Reshaping an antibody against a Streptomyces DUF4232 protein

Our target is a DUF4232 domain-containing protein from Streptomyces, possibly just one domain of it.

Target sequence: MRITAANAPRPINHLLLTATNTGAKTCALPPYPAARFGEAQSVPPVAESSKPQSLTTLAPGESGYAGVRLSSGDGSGENGYDAKTLTIPFEDGSIARVKLPSGGVYVDTALTVTYWQTSVSNALDY

Starting antibody Fv: VH: QVQLVQSGAEVKKPGASVKVSCKASGYTGTISQTNWVRQATGQGLEWMGWIMEYPGQIGYAQKFQGRVTMTRNTSISTAYMELSSLRSEDTAVYYCAREPDPSKPDEEDYWGQGTTVTVSS VL: QSVLTQPPSVSAAPGQKVTISCSGSSSNEDMFAPSWYQQLPGTAPKLLIYDNRHRPSGIPDRFSGSKSGTSATLGITGLQTGDEADYYCGTLGVDDIIEEVFGGGTKLTVL

The two are predicted to dock like this:
């Protein structure tokens, strides 16, 4: 499983996470990414409005998507910091170390993730 | 009233570089993102990339990777786009556009007046 | 870079309705977060519709957006001579990076 992160030009202050099945067998993604930005002590909450009808499964070479709202965008968020690392654990005990764009992102208390899903539109429009 | 004022028209030779500025005035909120879009005569719009005011992250269109540099000077509310190794097909009007404050719903986008760049021998 | 296809021109009389289509060059890709821009002659573009169907402040409700699968549609009712312009659709293209992708534009003539 390979995970990439890219800044979305819109909505602003968002990342798109792309998980690609690089293996030979169909796999299931967890419901949502338990993403840890930098040395955060907890993972961000999930946007319940983004919940898909069924668990996302990926055939070999297929991709699933999750959106991340990084910050409030107006400075009103609290405890903001620059995160240079992103890690996402999986149920098998493996940890994906995801490269952040431009060497890092700014996050604050608005930090929120979506469920994993097959639609980029649903990952960025929640 | 918010205005984006761009630098004046430029004439360049192939192989040269051009740097276009885009100054915001009258804006009372935090400007989060500036996009750069160009339009060749009689052609459509072409997105070149964006830069965030804070922390200065950039995203370039793949077509321009390696030739474009976007920067900003937050103290004077100015964004810059520099395009190097110019070719005749880079002749276009270059626009900056800024995203509204995301905390203010349904605000307008703002566009600069455009900067004509002509590349000719 | 992906290409969005628009009809090169459309025309209608004042007071009529017109639609402008926008479809992706890749037939399997859903259109997401579609946007529409109006460019009056000699001016910079202006956002009409973002995020499929939302209108910024100051855009009248006779402009509407919708999408279905790989395509988006701009609807304009009650056409006025001042609506004569070029119209561009936009979406996000997802490849190695995420980019704004514009359509080729549609010239609207109000006869």
């Amino acid at each position: 499983m390979r995970i990439t992160a890219a800044n979305a030009p819109r909505p602003i202050n968002h990342l798109l996470l792309t998980a690609t099945n690089t293996g030979a067998k169909t796999c299931a993604l967890p419901p949502y990414p338990a993403a840890r930005f930098g040395e955060a002590q907890s993972v961000p909450p999930v946007a319940e409005s983004s919940k898909p009808q069924s668990l996302t499964t990926l055939a070999p070479g297929e991709s699933g998507y999750a959106g991340v709202r990084l910050s409030s965008g107006d400075g009103s968020g609290e405890n903001g910091y620059d995160a240079k690392t992103l890690t996402i654990p999986f149920e098998d005990g493996s940890i994906a170390r995801v490269k952040l764009p431009s060497g890092g992102v700014y996050v604050d208390t608005a930090l929120t993730v979506t469920y994993w899903q097959t639609s980029v539109s649903n990952a960025l429009d929640y | 009233q918010v205005q984006l004022v761009q630098s004046g028209a430029e004439v360049k030779k192939p192989g040269a570089s051009v740097k276009v500025s885009c100054k915001a005035s009258g804006y009372t909120g935090t400007i989060s993102q500036t996009n750069w879009v160009r339009q060749a005569t009689g052609q459509g719009l072409e997105w070149m990339g964006w830069i965030m005011e804070y922390p200065g992250q950039i995203g370039y269109a793949q077509k321009f990777q390696g030739r474009v540099t976007m920067t900003r000077n937050t103290s004077i509310s100015t964004a810059y786009m520099e395009l190097s190794s110019l070719r005749s097909e880079d002749t276009a009007v270059y626009y900056c556009a800024r995203e509204p404050d995301p905390s203010k719903p349904d605000e307008e986008d703002y566009w600069g007046q455009g900067t004509t760049v002509t590349v000719s021998s | 870079q992906s290409v969005l296809t628009q009809p090169p021109s459309v025309s209608a009389a004042p007071g009529q309705k017109v639609t402008i289509s926008c479809s992706g060059s890749s037939s399997n890709e859903d259109m997401f977060a579609p946007s529409w821009y109006q460019q009056l002659p000699g001016t910079a573009p202006k956002l009409l519709i973002y995020d499929n169907r939302h209108r910024p402040s100051g855009i009248p409700d006779r402009f509407s957006g919708s999408k279905s699968g790989t395509s988006a549609t701009l609807g304009i009712t009650g056409l006025q001579t001042g609506d004569e312009a070029d119209y561009y659709c936009g979406t996000l293209g997802v490849d190695d990076i995420i980019e704004e992708v514009f359509g080729g534009g549609t010239k609207l003539t109000v006869l």

The site includes the stretch from A6 to N13, mostly loop, a second loop around D74, strand residues V105 and Y106, and a helix bearing V120, S121 and L124. Numbering runs sequentially along each chain. Antibody residues are marked VH or VL, and unmarked residues are the target's.

All structures and outcomes here are computed predictions, with no experiment behind them. Each round changes the best design so far, which we call the template.

Round 1 combines VH Y54I, VL M31K and VL E100W. VH Y54 rests against Y106, VL M31 grazes S121, and VL E100 forms a salt bridge with R10. How does the variant compare with the template?

Result: It is predicted to bind worse. No reliable pose emerges, so we can only infer a cause: tryptophan cannot balance arginine's charge, and isoleucine offers Y106 no aromatic partner. We keep the starting design.

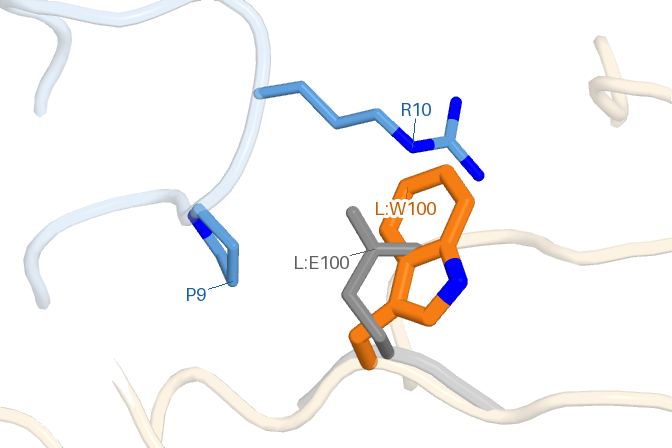
Overlay of VL E100W near P9 and R10, with the old side chain gray, the new one orange and target residues blue. In every panel, a dashed line is a polar contact in that particular model; the text counts only contacts that most of the models share.

Round 2 joins VH Y54I to VH P102M and VL T91Y. VH Y54 meets Y106, while VH P102 only brushes S72 and G73, as VL T91 does R10. Is this version a better binder?

Result: No, it is modelled as poorer, again without a dependable pose, and we discard it. VH Y54I is the shared suspect, but either enlarged side chain could also crowd the site.

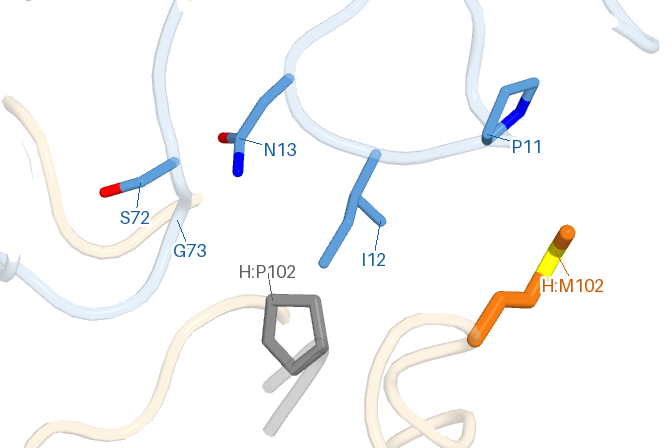
Overlay of VH P102M near P11, I12, N13, S72 and G73.

Round 3 brings VH T30K, VH Y54H and VL A33L. VH T30 skims D74, VH Y54 lies against Y106, and the backbone of VL A33 hydrogen-bonds to R10. Which way does affinity move?

Result: Sharply upward in the prediction, and this becomes the template. VL L33 keeps the backbone bond and reaches S121 and L124, although VL F32 loses S121. VH H54 still meets Y106, and VH K30 finds no stable partner. Leucine's greater nonpolar reach plausibly helps, but we cannot divide the credit.

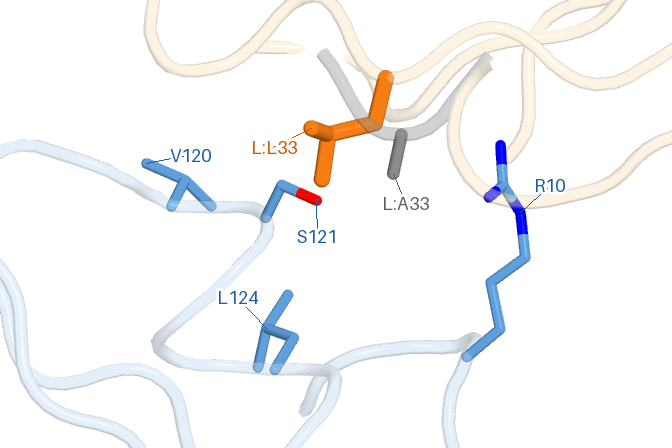
Overlay of VL A33L with R10, V120, S121 and L124.

Round 4 tries VH P102T alone, replacing a CDR-H3 proline that sits against P11. What is your verdict: tighter, looser or the same?

Result: Looser, as computed, so the template stands. Threonine still meets P11, VH S103 gains a hydrogen bond to R69, and VL D51 reaches D125. These contacts do not explain the decline.

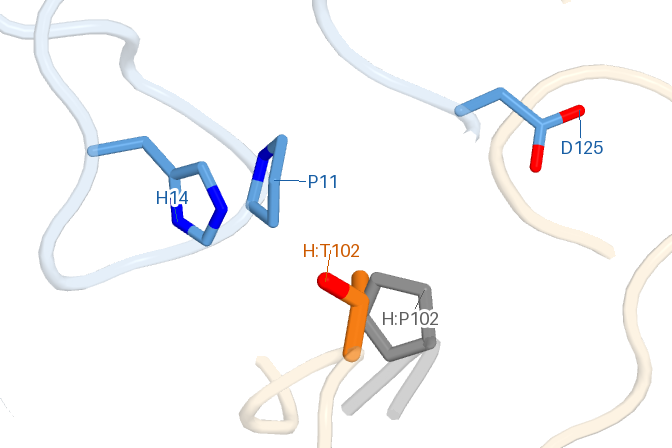
VH P102T with P11, H14 and D125.

Round 5 makes VL F32E in CDR-L1, where the phenylalanine now has no consistent contact. Should we expect a gain of binding?

Result: Yes, a gain is predicted, and we carry it forward. Glutamate lies against V120 and hydrogen-bonds to both the backbone and side chain of S121. VL L33 adds a backbone bond to S121, VL R53 pairs with D125, and VL V94 meets V120. This single change earns the credit, probably because a carboxylate accepts hydrogen bonds that a phenyl ring cannot.

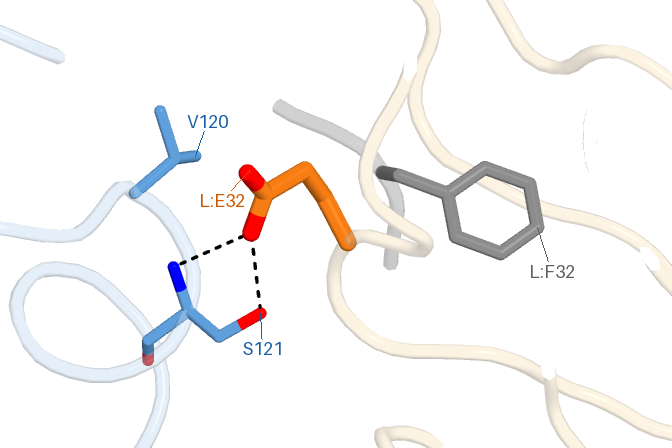
VL F32E beside V120 and S121.

Round 6 makes VL R53E, VL L92W, VL I98T and VL E100D. VL R53 pairs with D125 and VL E100 with R10. VL L92 touches P9 and R10, and VL I98 covers A6, A8, P9 and L16. How does binding compare with the template's?

Result: It is predicted to be far worse, and nothing is kept. The pose shifts. Of the new residues, only VL W92 holds a steady contact, with P9, which VH W47 and VH W50 both lose. VH E99 now pairs with R10. Shrinking a hydrophobic contact, enlarging its neighbour and placing an acid near D125 may all contribute.

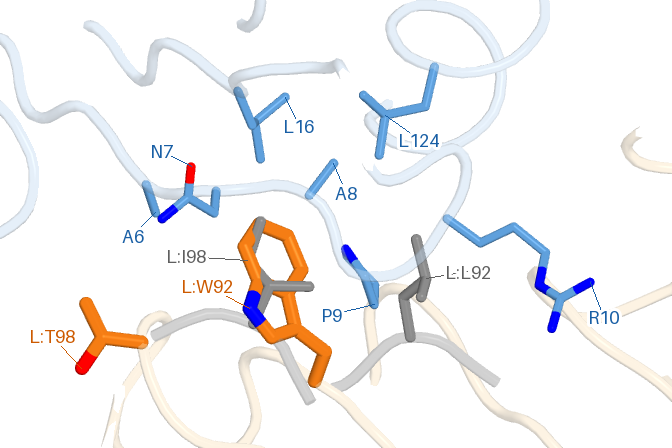
VL L92W and VL I98T with A6 through R10, L16 and L124.

Round 7 returns to VH P102T, now alongside VL E32, with the proline still against P11. Does this make a better binder?

Result: No, the two are computed to be on par, and proline stays. Threonine only grazes P11, and VL R53 loses its salt bridge to D125. The effect of this change may depend on its background.

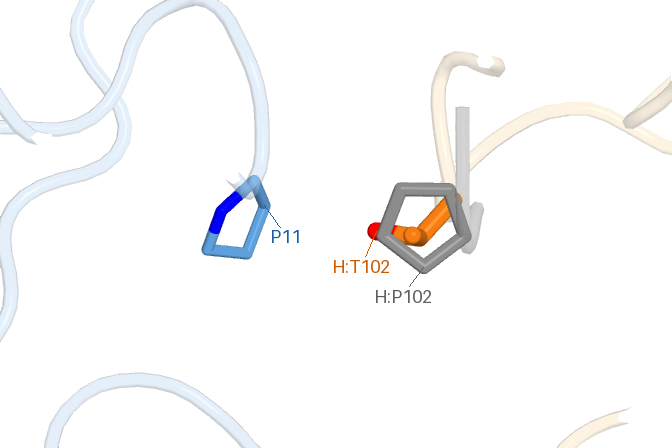
VH P102T beside P11.

Round 8 combines VH I31N, VH I58T and VL E100D. VH I31 has no regular partner, VH I58 brushes N7 and S102, and VL E100 pairs with R10. In which direction does affinity shift?

Result: Downward, by prediction, so the template holds. Yet VH N31 hydrogen-bonds with N13 and S72 and touches G73 and Y106, VL D100 keeps the salt bridge, and VH K104 pairs with D74. The cost may lie elsewhere: VH P55 leaves Y106, and VL D51 approaches the similarly charged D125.

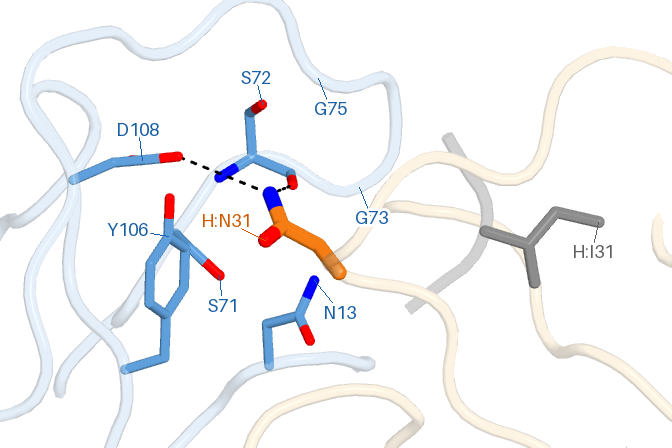
Overlay of VH I31N with N13, S72, G73 and Y106.

Round 9 alters CDR-L3 with VL G90D, VL T91N and VL V94I. The first two positions lightly touch R10, and the valine rests on V120. Tighter, looser or the same?

Result: About the same in the model, so we keep the template. VL D90 forms a salt bridge with R10, and VL I94 spans L16 and V120. Losses may offset these gains, since VH W47 leaves P9, and hydrogen bonds disappear from VH Q57 to G104 and from VL E32 to the S121 side chain.

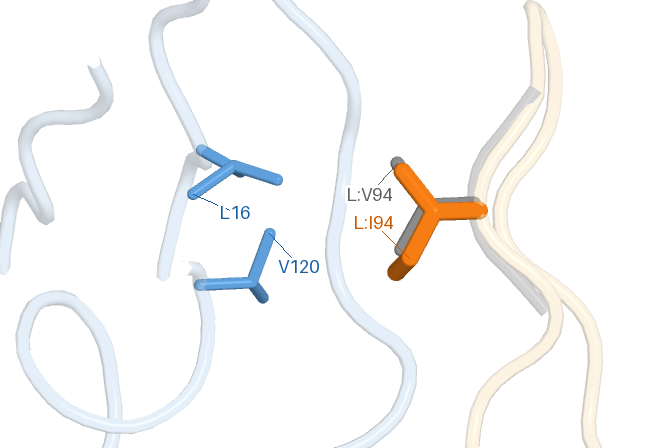
VL V94I with L16 and V120.

Round 10 makes VH M52Q, VH D109E, VL L33I and VL P34G. VH M52 touches N13, VH D109 has no steady partner, and VL P34 skims R10. VL L33 bonds through its backbone to R10 and S121 and lies against S121, L124 and D125. Is this a gain-of-binding variant?

Result: No, a large loss is predicted, and we set it aside. VH Q52 and VL I33 make no lasting contacts, and VL G34 merely brushes S121. R10 trades VL S35 and VL D51 for VH E99 and VH E109. A beta-branched residue beside a flexible glycine may reshape CDR-L1, though neither change is tested alone.

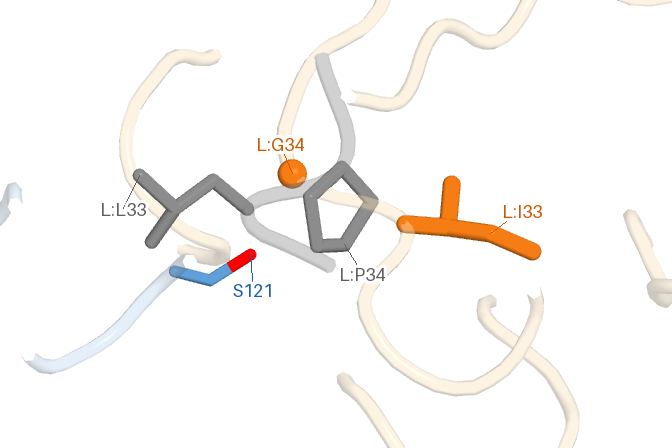
Overlay of VL L33I and VL P34G near S121.

Round 11 brings VH P55S, VH D101Q, VL N52S and VL D96E. VH P55 meets Y106, VH D101 meets I12, VL N52 has no stable contact, and VL D96 grazes A6. How does this binder measure up to the template?

Result: It is expected to bind comparably and is not adopted. VH Q101 retains I12, VL E96 still grazes A6, and neither serine engages steadily. VH P102 gains I12, while D125 loses VL R53 and sits near the acidic VL D51. These differences seem minor or offsetting.

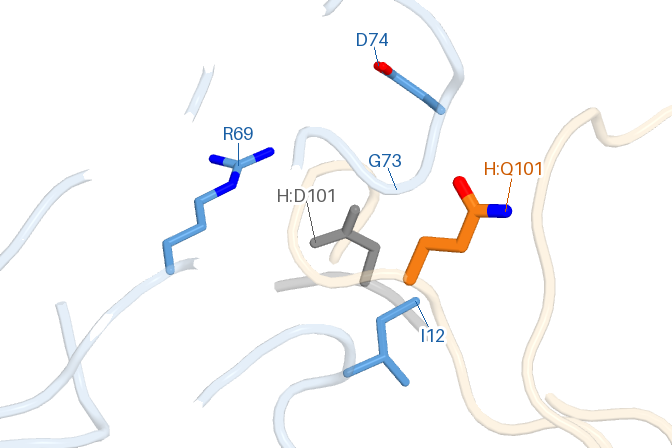
VH D101Q with I12, R69, G73 and D74.

Round 12 combines VH G29V, VH M52N, VH P55S and VH Q57M. VH G29 has no consistent contact. In CDR-H2, VH M52 touches N13, VH P55 touches Y106, and VH Q57 meets V105 while bonding to the G104 backbone. Which way does affinity go?

Result: Predicted affinity rises, and all four changes enter the template. VH N52 hydrogen-bonds to N13, VH S55 meets Y106, and VH M57 lies across V105 and Y106. VH V29 stays unengaged, while VH K104 gains a salt bridge to D74. Matching amide with amide, and methionine with a hydrophobic patch, is a plausible joint explanation.

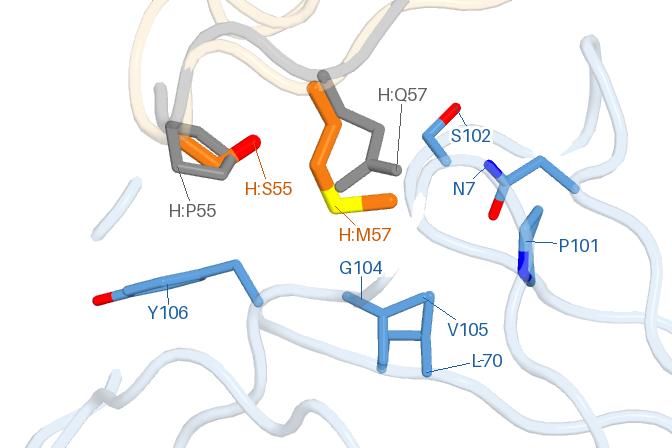
VH Q57M and VH P55S with G104, V105, Y106 and nearby target residues.

Round 13 reverses a charge with VH D101R, where the aspartate rests against I12. Is the arginine version the better binder?

Result: No, the prediction puts them level, and aspartate stays. Arginine finds no steady partner, VH P102 moves from P11 to I12, and VH K104 loses its salt bridge to D74. With glutamine also tolerated earlier, this position appears permissive.

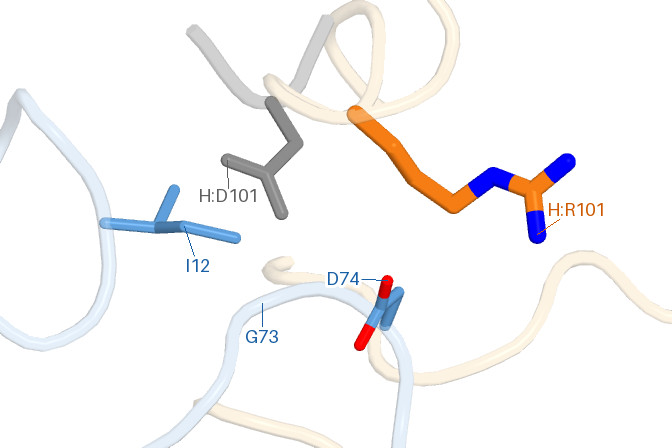
VH D101R with I12, G73 and D74.

Round 14 isolates VL E100D, shortening the acid that pairs with R10. Your verdict: tighter, looser or the same?

Result: Much the same, as computed, so the template is unchanged. Aspartate lies against R10 and preserves the salt bridge. Charge seems to matter more than length here, which points toward the accompanying changes in rounds 6 and 8, although their template differs from this one.

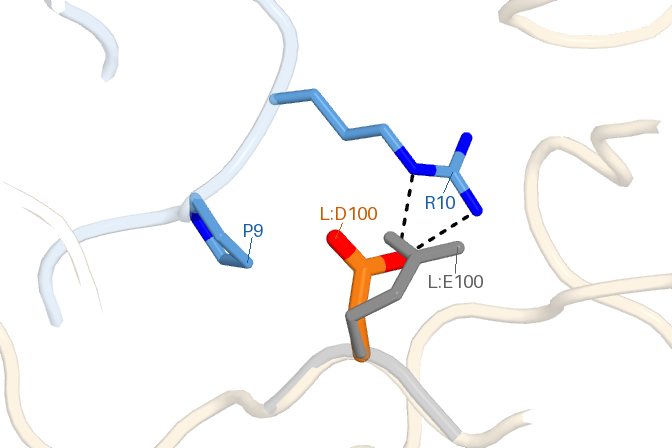
VL E100D beside P9 and R10.

The best design overall comes from round 12 and is predicted to bind far better than the start, with a confidently modelled interface. It carries G29V, T30K, M52N, Y54H, P55S and Q57M in VH, and F32E and A33L in VL.

Final sequence: VH: QVQLVQSGAEVKKPGASVKVSCKASGYTVKISQTNWVRQATGQGLEWMGWINEHSGMIGYAQKFQGRVTMTRNTSISTAYMELSSLRSEDTAVYYCAREPDPSKPDEEDYWGQGTTVTVSS VL: QSVLTQPPSVSAAPGQKVTISCSGSSSNEDMELPSWYQQLPGTAPKLLIYDNRHRPSGIPDRFSGSKSGTSATLGITGLQTGDEADYYCGTLGVDDIIEEVFGGGTKLTVL

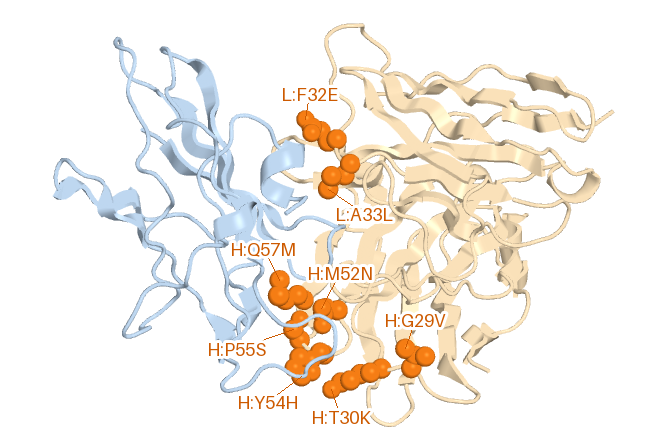
The whole final complex, with the target pale blue, the binder pale orange and side chains that differ from the start as orange spheres.

So what does this target want? At its helix, the predictions favor a hydrogen-bond acceptor for S121, supplied by VL E32, the only gain traced to a single change. Beside it, they favor VL L33 against L124. Around P9, they favor nonpolar cover from VH W47, VH W50, VL L92 and VL I98. For R10, they favor acidic partners: VL D51 and either glutamate or aspartate at VL 100.

On evidence from grouped changes, they also favor a small amide at VH 52 for N13, a ring at VH 54 for Y106, and a flexible hydrophobic side chain at VH 57 for V105 and Y106. In the final model, VH K30 and VH K104 both engage D74.

The predictions caution against combinations that disturb VL L33 and VL P34, enlarge VL L92 while making VL I98 polar, remove the acid at VL 100, or put isoleucine at VH 54. They favor adding contacts while keeping the arrangement around P9 and R10 intact.